The target is MntR, a manganese-responsive transcriptional regulator from Bacillota. The site is a mostly helical surface, and the binder is a nanobody that reaches it with all three of its CDR loops.

Target sequence: MTINESVENYLETILILSQKSPIVRSIDIATELNFKKSSVSVAMKNLREKEYITMTNEGYIHLTEAGQKIANMVYEKHTFLSGWLENLGVNDKTAAEDACRIEHVISNESFEAIKKYVNKNTRNINL

Starting nanobody: DVQLVESGGGLVQAGGSLGLSCAASGTLFIILSMGWYRQAPGKQREMVATSFGKDTVLYADSAKGRFTISRDNAKNTVYLQMNSLKPEDTAVYYCNYKERDSLGGRKKYWGQGTQVTVSS

Co-folded model of the target and the binder:
């Protein structure tokens, strides 16, 4: 299990919450992930030190450009892998769970290769 | 609560075209996929076209080359352009949205359906 899985999970969660609410705080993340508030506070400090997030004096969390890039990539991996597995005949629950596991460990090179293969085959099947 | 509203169905002669649209109302969290299914009388509901990821689309064999799915993410709207329609395309067409909620759960939404009838 890579250290990046934890970072990617937090960044994706911040992205998701920011689409529902203009305000994201550590307690919102802790509730979302069902994690201890103390663990989330340590993680937010680490993300801030890595410059993936900023925090206001009120504790409001914002993704930086770098954090946004990571979060968007993980999000795309999730939505693509989940949809693809379902179209292969995997049920919804299994597809979503396996997509969550794969999105953090698959290289960008391999992900892009799979995506290219799938997109090419959908274009070519009817010709 | 999210409600899906389909439009664009109707009666068309074989060889004709129809455009379907489906707009989501209410608050959507993270959209995983948008798609079109159909159900003819006495048959099971089947996938026609689905859109997921950034720009991936998949089609049922029966739809390939004739139907085009597209979406407008800003409007939470999915479209199905149907060309070269055949009587066997006659069915109730349903849109389907899948979302990932904030807890990692999945919610599926179905529209009420819109009738497409293709006369010979």

Residues are numbered sequentially along each chain, not by an antibody scheme. At the start, CDR1 lies near target I16 and Y75, CDR2 near target F80 and T122, and CDR3 near target E12 and D92.

All structures and effects described here are computed by a structural model and have not been verified by measurement. Each mutant is built from, and compared with, the working design, the best one so far. Its replacements carry forward only if it improves on that design.

## Mutant 1: G53L

Which direction does binding move with G53L?

Prediction: Downward.

Binder G53, in CDR2, only grazes target T79 and F80. With leucine there, the model cannot place the nanobody reliably. Glycine takes little room and permits unusual backbone angles, so leucine may crowd the helix or strain the loop.

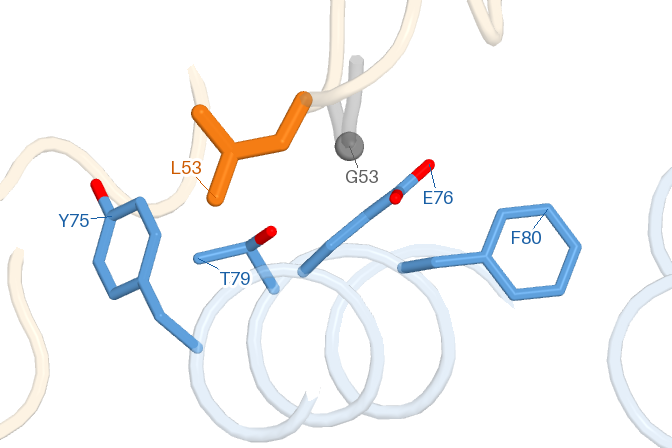
G53L laid onto the earlier pose near target Y75, E76, T79 and F80, with the old side chain in gray, the new one in orange and target residues in blue. Here and below, any dashes link polar atoms that lie close in one sampled model; a bond that most other predictions lack is treated as absent in the text.

## Mutant 2: D55R

Does D55R make this nanobody a weaker binder of the target?

Prediction: Yes, weaker.

Binder D55, also in CDR2, has only a faint contact with target N119, and the mutant has no dependable pose. Reversing the charge and lengthening the side chain may upset the loop, but the contacts do not reveal the cause.

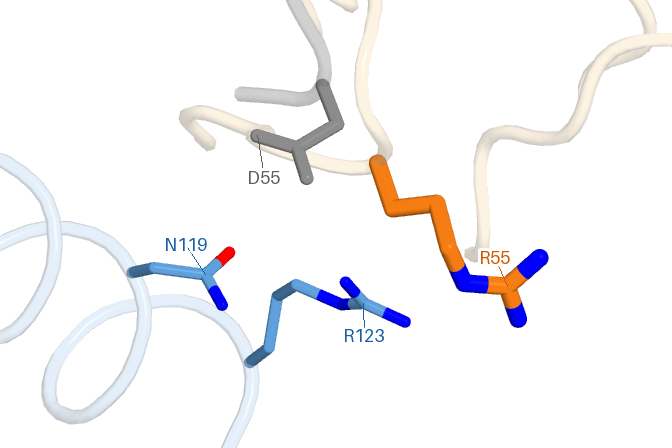
D55R with target N119 and R123.

## Mutant 3: G104T

Would you expect G104T to help this binder engage the target?

Prediction: Yes, it should help a great deal.

Binder G104, in CDR3, makes no lasting contact, whereas threonine rests against target C100. The nanobody shifts: its F29 reaches target Q19, its R100 reaches I16, and its D101 backbone hydrogen-bonds to K20, while its K98 stops packing against E86. Threonine may both add surface and stiffen the loop. This mutant becomes the working design.

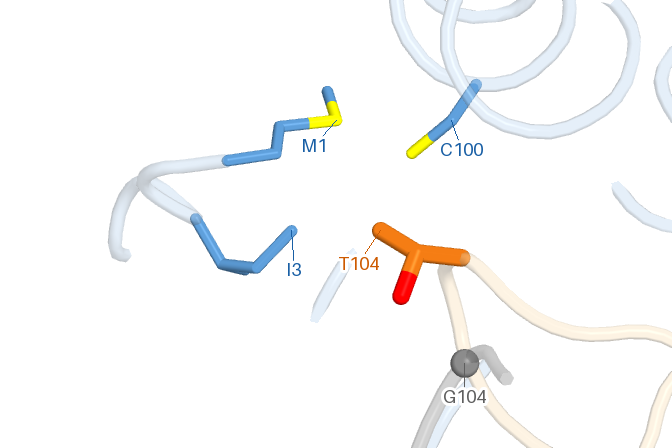
G104T with target M1, I3 and C100.

## Mutant 4: L32F and D101T

Is the L32F, D101T mutant predicted to strengthen or weaken binding?

Prediction: Neither; binding stays about the same.

In CDR1, binder L32 touches target Y75, E76 and T79, while phenylalanine keeps only T79. In CDR3, threonine preserves the hydrogen bond from binder position 101 to target K20, which makes sense for a bond formed by the backbone. The two effects could be small or could cancel, and neither replacement is kept.

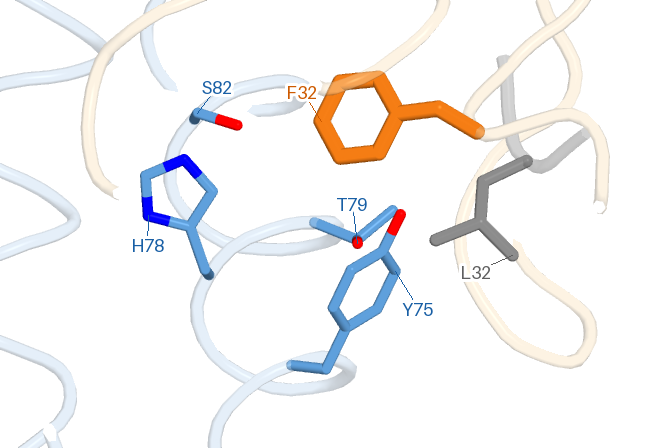
L32F with target Y75, H78, T79 and S82, the old binder laid onto the new pose.

## Mutant 5: S102A

Does the binder bind the target better with S102A?

Prediction: No, worse.

At this CDR3 position, serine and alanine both just brush target I16 and E32, so the contacts do not explain the loss. The serine hydroxyl may help shape the loop.

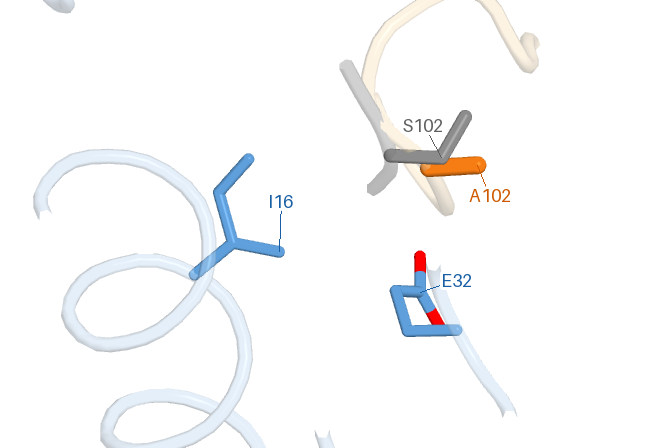
S102A with target I16 and E32.

## Mutant 6: T27R and Y59L

What is the expected binding outcome of T27R with Y59L?

Prediction: Probably unchanged binding.

Binder position 27, in CDR1, skims target Q19 as either threonine or arginine. In CDR2, binder Y59 leans on target T122, and leucine loses that contact. Both positions seem peripheral, although offsetting effects are possible. The working design stays as it is.

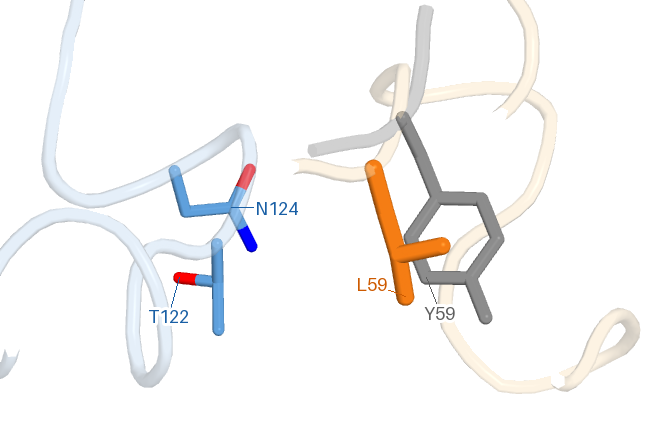
Y59L with target T122 and N124.

## Mutant 7: L103Q

Which direction does binding move with L103Q?

Prediction: Downward.

Binder L103, in CDR3, nestles against target N9, E12 and L33. Glutamine still touches L33 and forms hydrogen bonds to target N9 and T13. Those bonds apparently do not repay the cost of taking an amide out of water and giving up leucine's nonpolar fit.

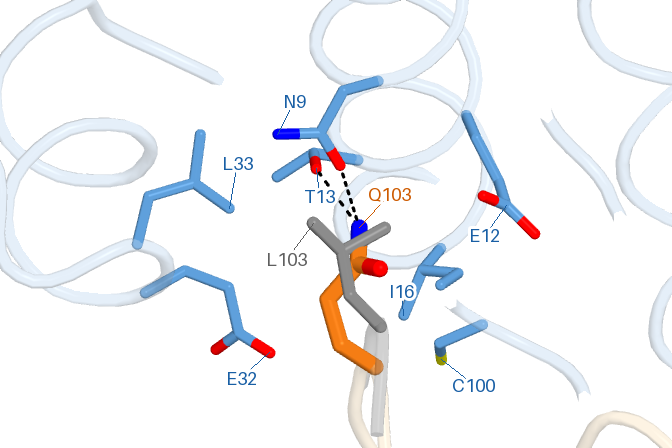
L103Q among target N9, E12, T13 and L33.

## Mutant 8: R100F and D101E

Do R100F and D101E together make this nanobody a weaker binder?

Prediction: No, a stronger one.

In CDR3, binder R100 forms salt bridges with target E12 and E103, hydrogen-bonds to H78 and touches I16. Phenylalanine gives these up, keeps the packing against target Y75 and H78 and the backbone bond to Y75, and adds T79 and A96. Binder E101 retains the backbone bond to target K20. Elsewhere, binder F29 gains target I16, and the binder L103 backbone bonds to H78.

An aromatic ring may suit this surface better than a charge, but the gain cannot be assigned to either replacement alone. Both enter the working design.

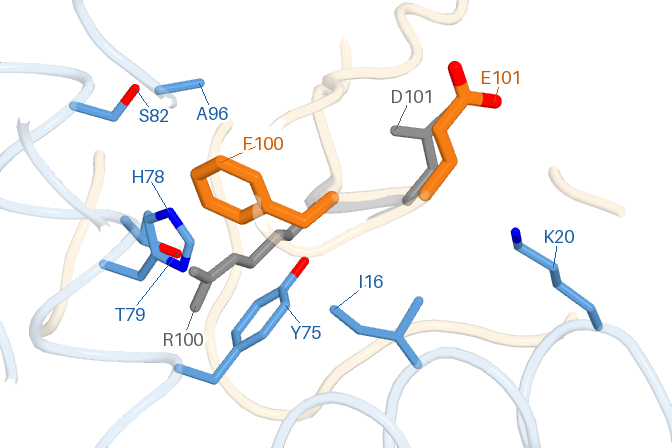
R100F and D101E with target K20, Y75, H78, T79 and A96.

## Mutant 9: T27S and L28T

Would you expect T27S with L28T to help this binder engage the target?

Prediction: No, the pair should hinder engagement.

Serine loses the contact that binder T27 now makes with target Q19, while position 28 stays at the fringe of Q19. Further along CDR1, binder F29 lets go of target L15, I16 and Q19, and binder I30 moves onto I16, Q19 and K20. The pair may act indirectly, by unseating F29.

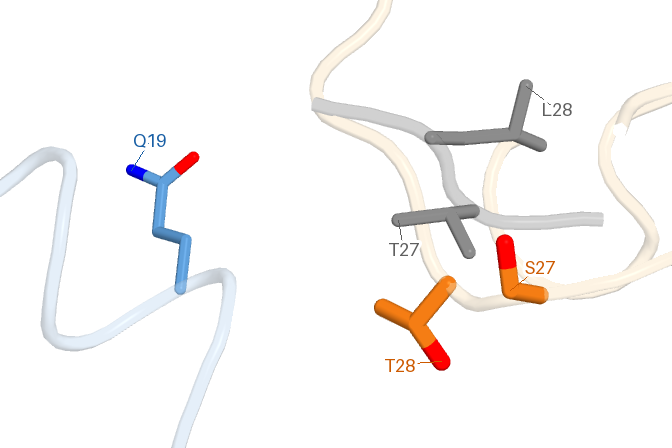
T27S and L28T with target Q19, the old binder laid onto the new pose.

## Mutant 10: V57A

Is the V57A mutant predicted to strengthen or weaken binding?

Prediction: Strengthen it.

Binder V57, in CDR2, meets target T122 through a backbone hydrogen bond. Alanine keeps this and adds another to target N119. Binder D55 switches to a backbone bond with N119, and binder L58 gains target V118, though binder F52 loses W84. Binder R106 trades a bond to target S82 for one to the D92 backbone. The smaller side chain plausibly lets CDR2 settle closer to the helix. V57A joins the working design.

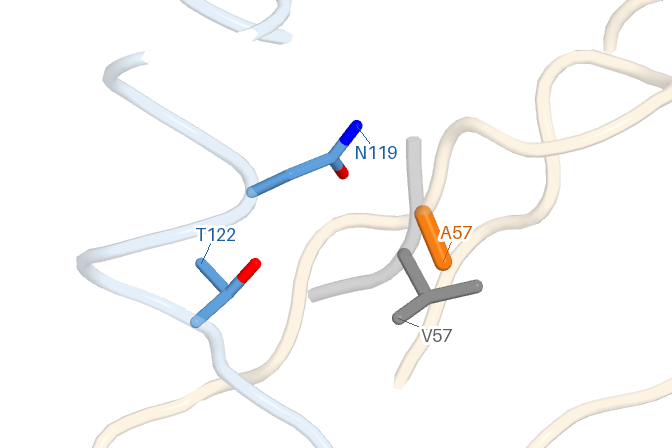
V57A with target N119 and T122.

## Mutant 11: F29G

Does the binder bind the target better with F29G?

Prediction: No, much worse.

The ring of binder F29 covers target L15, I16, Q19 and Y75, and glycine holds none of them. The pose shifts, and binder I30 moves onto I16 and Q19, while binder L32 loses E76 and F52 loses T79. The ring appears to anchor CDR1 on a largely hydrophobic patch.

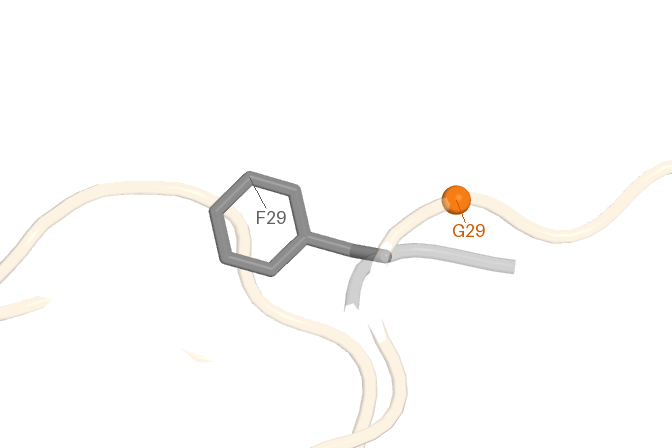
F29G, the old binder laid onto the new pose, with no target residue close enough to draw.

## Mutant 12: F29G and I31P

What is the expected binding outcome of F29G with I31P?

Prediction: Probably greatly diminished binding.

Binder I31, in CDR1, has no regular target partner, while proline there makes a backbone hydrogen bond to target Y75. But G29 merely grazes target Q19, the nanobody moves, and binder L32 loses Y75 and E76. F29G alone already gives a large predicted loss, and proline does not rescue it.

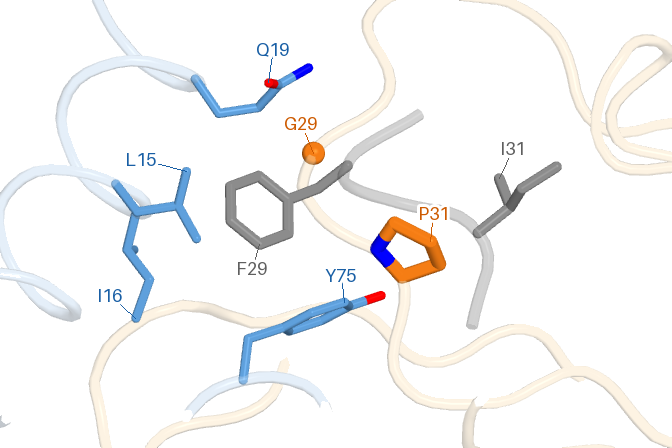
F29G and I31P with target L15, I16, Q19 and Y75.

## Mutant 13: I31P and L58V

Which direction does binding move with I31P and L58V?

Prediction: Sharply downward.

This time P31 makes no persistent contact. In CDR2, binder L58 sits against target W84, N87 and V118, whereas valine touches I125 instead. The pose changes, and binder F29 loses target L15. Valine may be too short for leucine's niche, or proline may distort CDR1; this pair cannot separate the two.

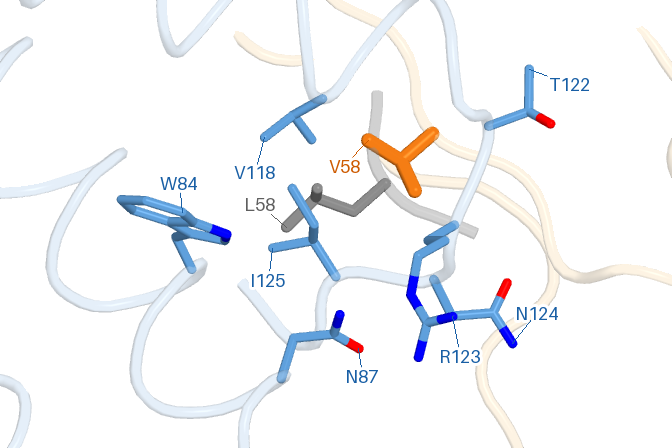
L58V with target W84, N87, V118 and I125.

## Mutant 14: L32I

Does L32I make this nanobody a weaker binder?

Prediction: Yes, far weaker.

Of leucine's target partners Y75, E76 and T79, isoleucine keeps only T79. The nanobody shifts, and its F29 loses target L15 and Y75. Phenylalanine at position 32 also keeps only T79, yet is tolerated alongside D101T, so the trouble may be isoleucine's branching next to the backbone, which could reposition CDR1.

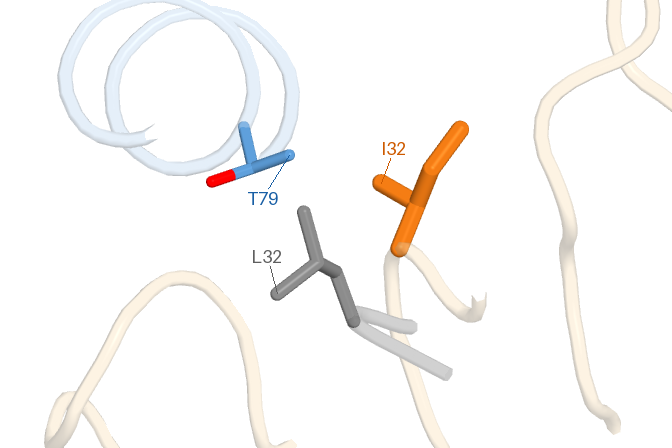
L32I with target T79, the old binder laid onto the new pose.

## Mutant 15: L32I and L58V

Would you expect L32I with L58V to help this binder engage the target?

Prediction: No, the pair should hinder engagement severely.

Binder I32 keeps target Y75 and T79 but misses E76. Binder V58 loses target W84 and N87 and hardly reaches V118. Binder D55 also loses its backbone bond to target N119, and R106 its bonds to D92. Since L32I alone gives a large predicted loss, the share due to L58V remains uncertain.

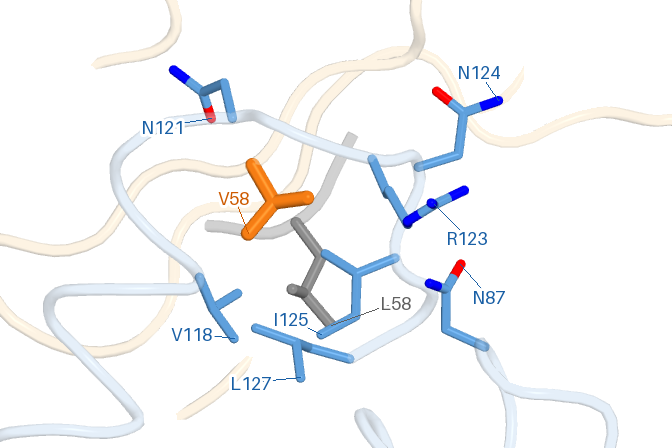
L58V with target N87, V118, N121 and I125.

## Mutant 16: L103S

Is the L103S mutant predicted to strengthen or weaken binding?

Prediction: Weaken it greatly.

Binder L103 now fits among target I3, N9, E12 and L33, with a backbone bond to H78. With serine, no trustworthy pose emerges. Together with L103Q, this suggests that the pocket needs a side chain that is both sizeable and nonpolar.

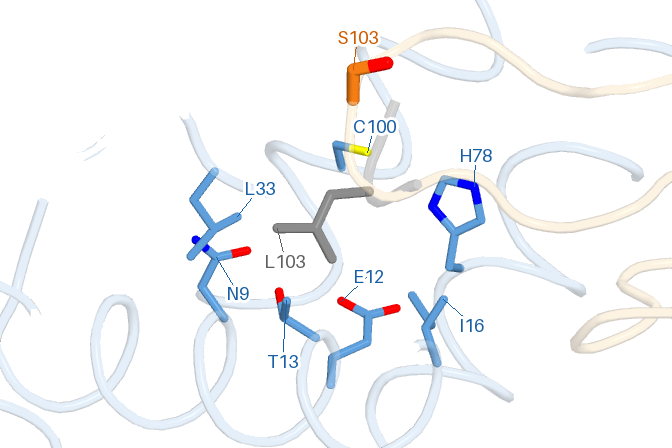
L103S among target N9, E12, L33 and H78.

## Mutant 17: S102E

Does the binder bind the target better with S102E?

Prediction: No, much worse.

Binder S102 lies just within reach of target I16 and E32, and with glutamate the model fails to settle on a placement. Crowding or repulsion from E32 could contribute. Since alanine also fares worse, serine may offer a useful combination of small size and a hydroxyl.

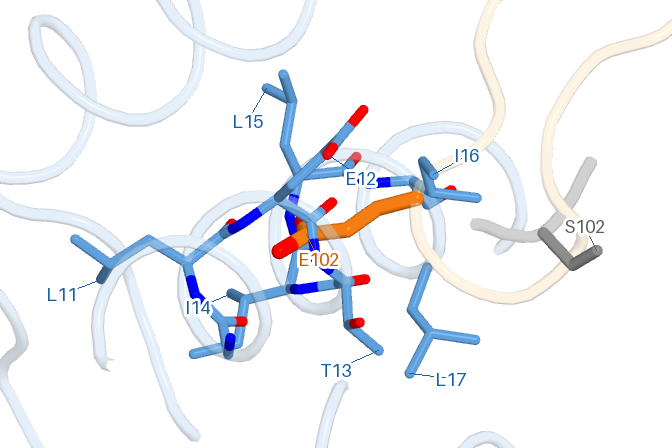
S102E laid onto the earlier pose near target E12, T13, L15 and I16.

## What this target wants

The best design overall is mutant 10, which carries V57A, R100F, D101E and G104T. It has a confidently modelled interface and is predicted to bind far better than the starting nanobody.

Final sequence: DVQLVESGGGLVQAGGSLGLSCAASGTLFIILSMGWYRQAPGKQREMVATSFGKDTALYADSAKGRFTISRDNAKNTVYLQMNSLKPEDTAVYYCNYKEFESLTGRKKYWGQGTQVTVSS

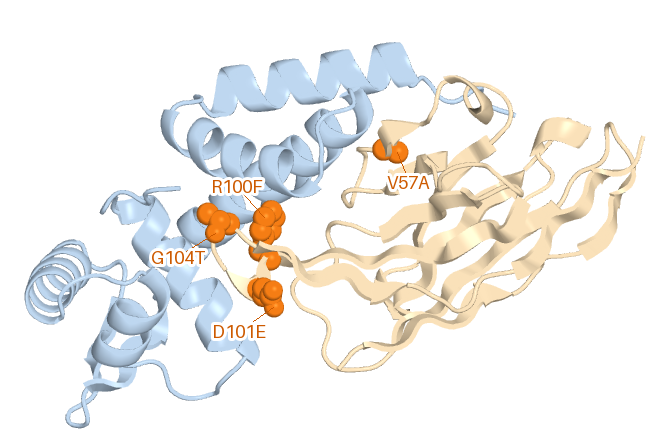
The final complex, with the target in pale blue, the binder in pale orange and side chains that differ from the start as orange spheres.

The predictions favor well-fitted hydrophobic anchors: binder F29 on target L15, I16, Q19 and Y75, binder L32 on Y75, E76 and T79, and binder L103 among I3, N9, E12 and L33. They also favor binder F100 against target Y75, H78 and T79, though it is tested only with E101. Binder L58, on target W84, N87 and V118, looks worth keeping, but is never replaced alone.

Around these anchors, the predictions favor compact binder residues: glycine at 53, alanine at 57, serine at 102 and threonine at 104, which ends up against target E97. Backbone hydrogen bonds tie binder D55 and A57 to target N119 and binder E101 to K20. Binder K98, R106 and K108, never varied, form salt bridges with target E86 or D92.

The predictions argue against removing the ring at binder position 29, trimming 27 and 28 together, or placing isoleucine at 32, leucine at 53, arginine at 55, alanine or glutamate at 102, or a polar side chain at 103.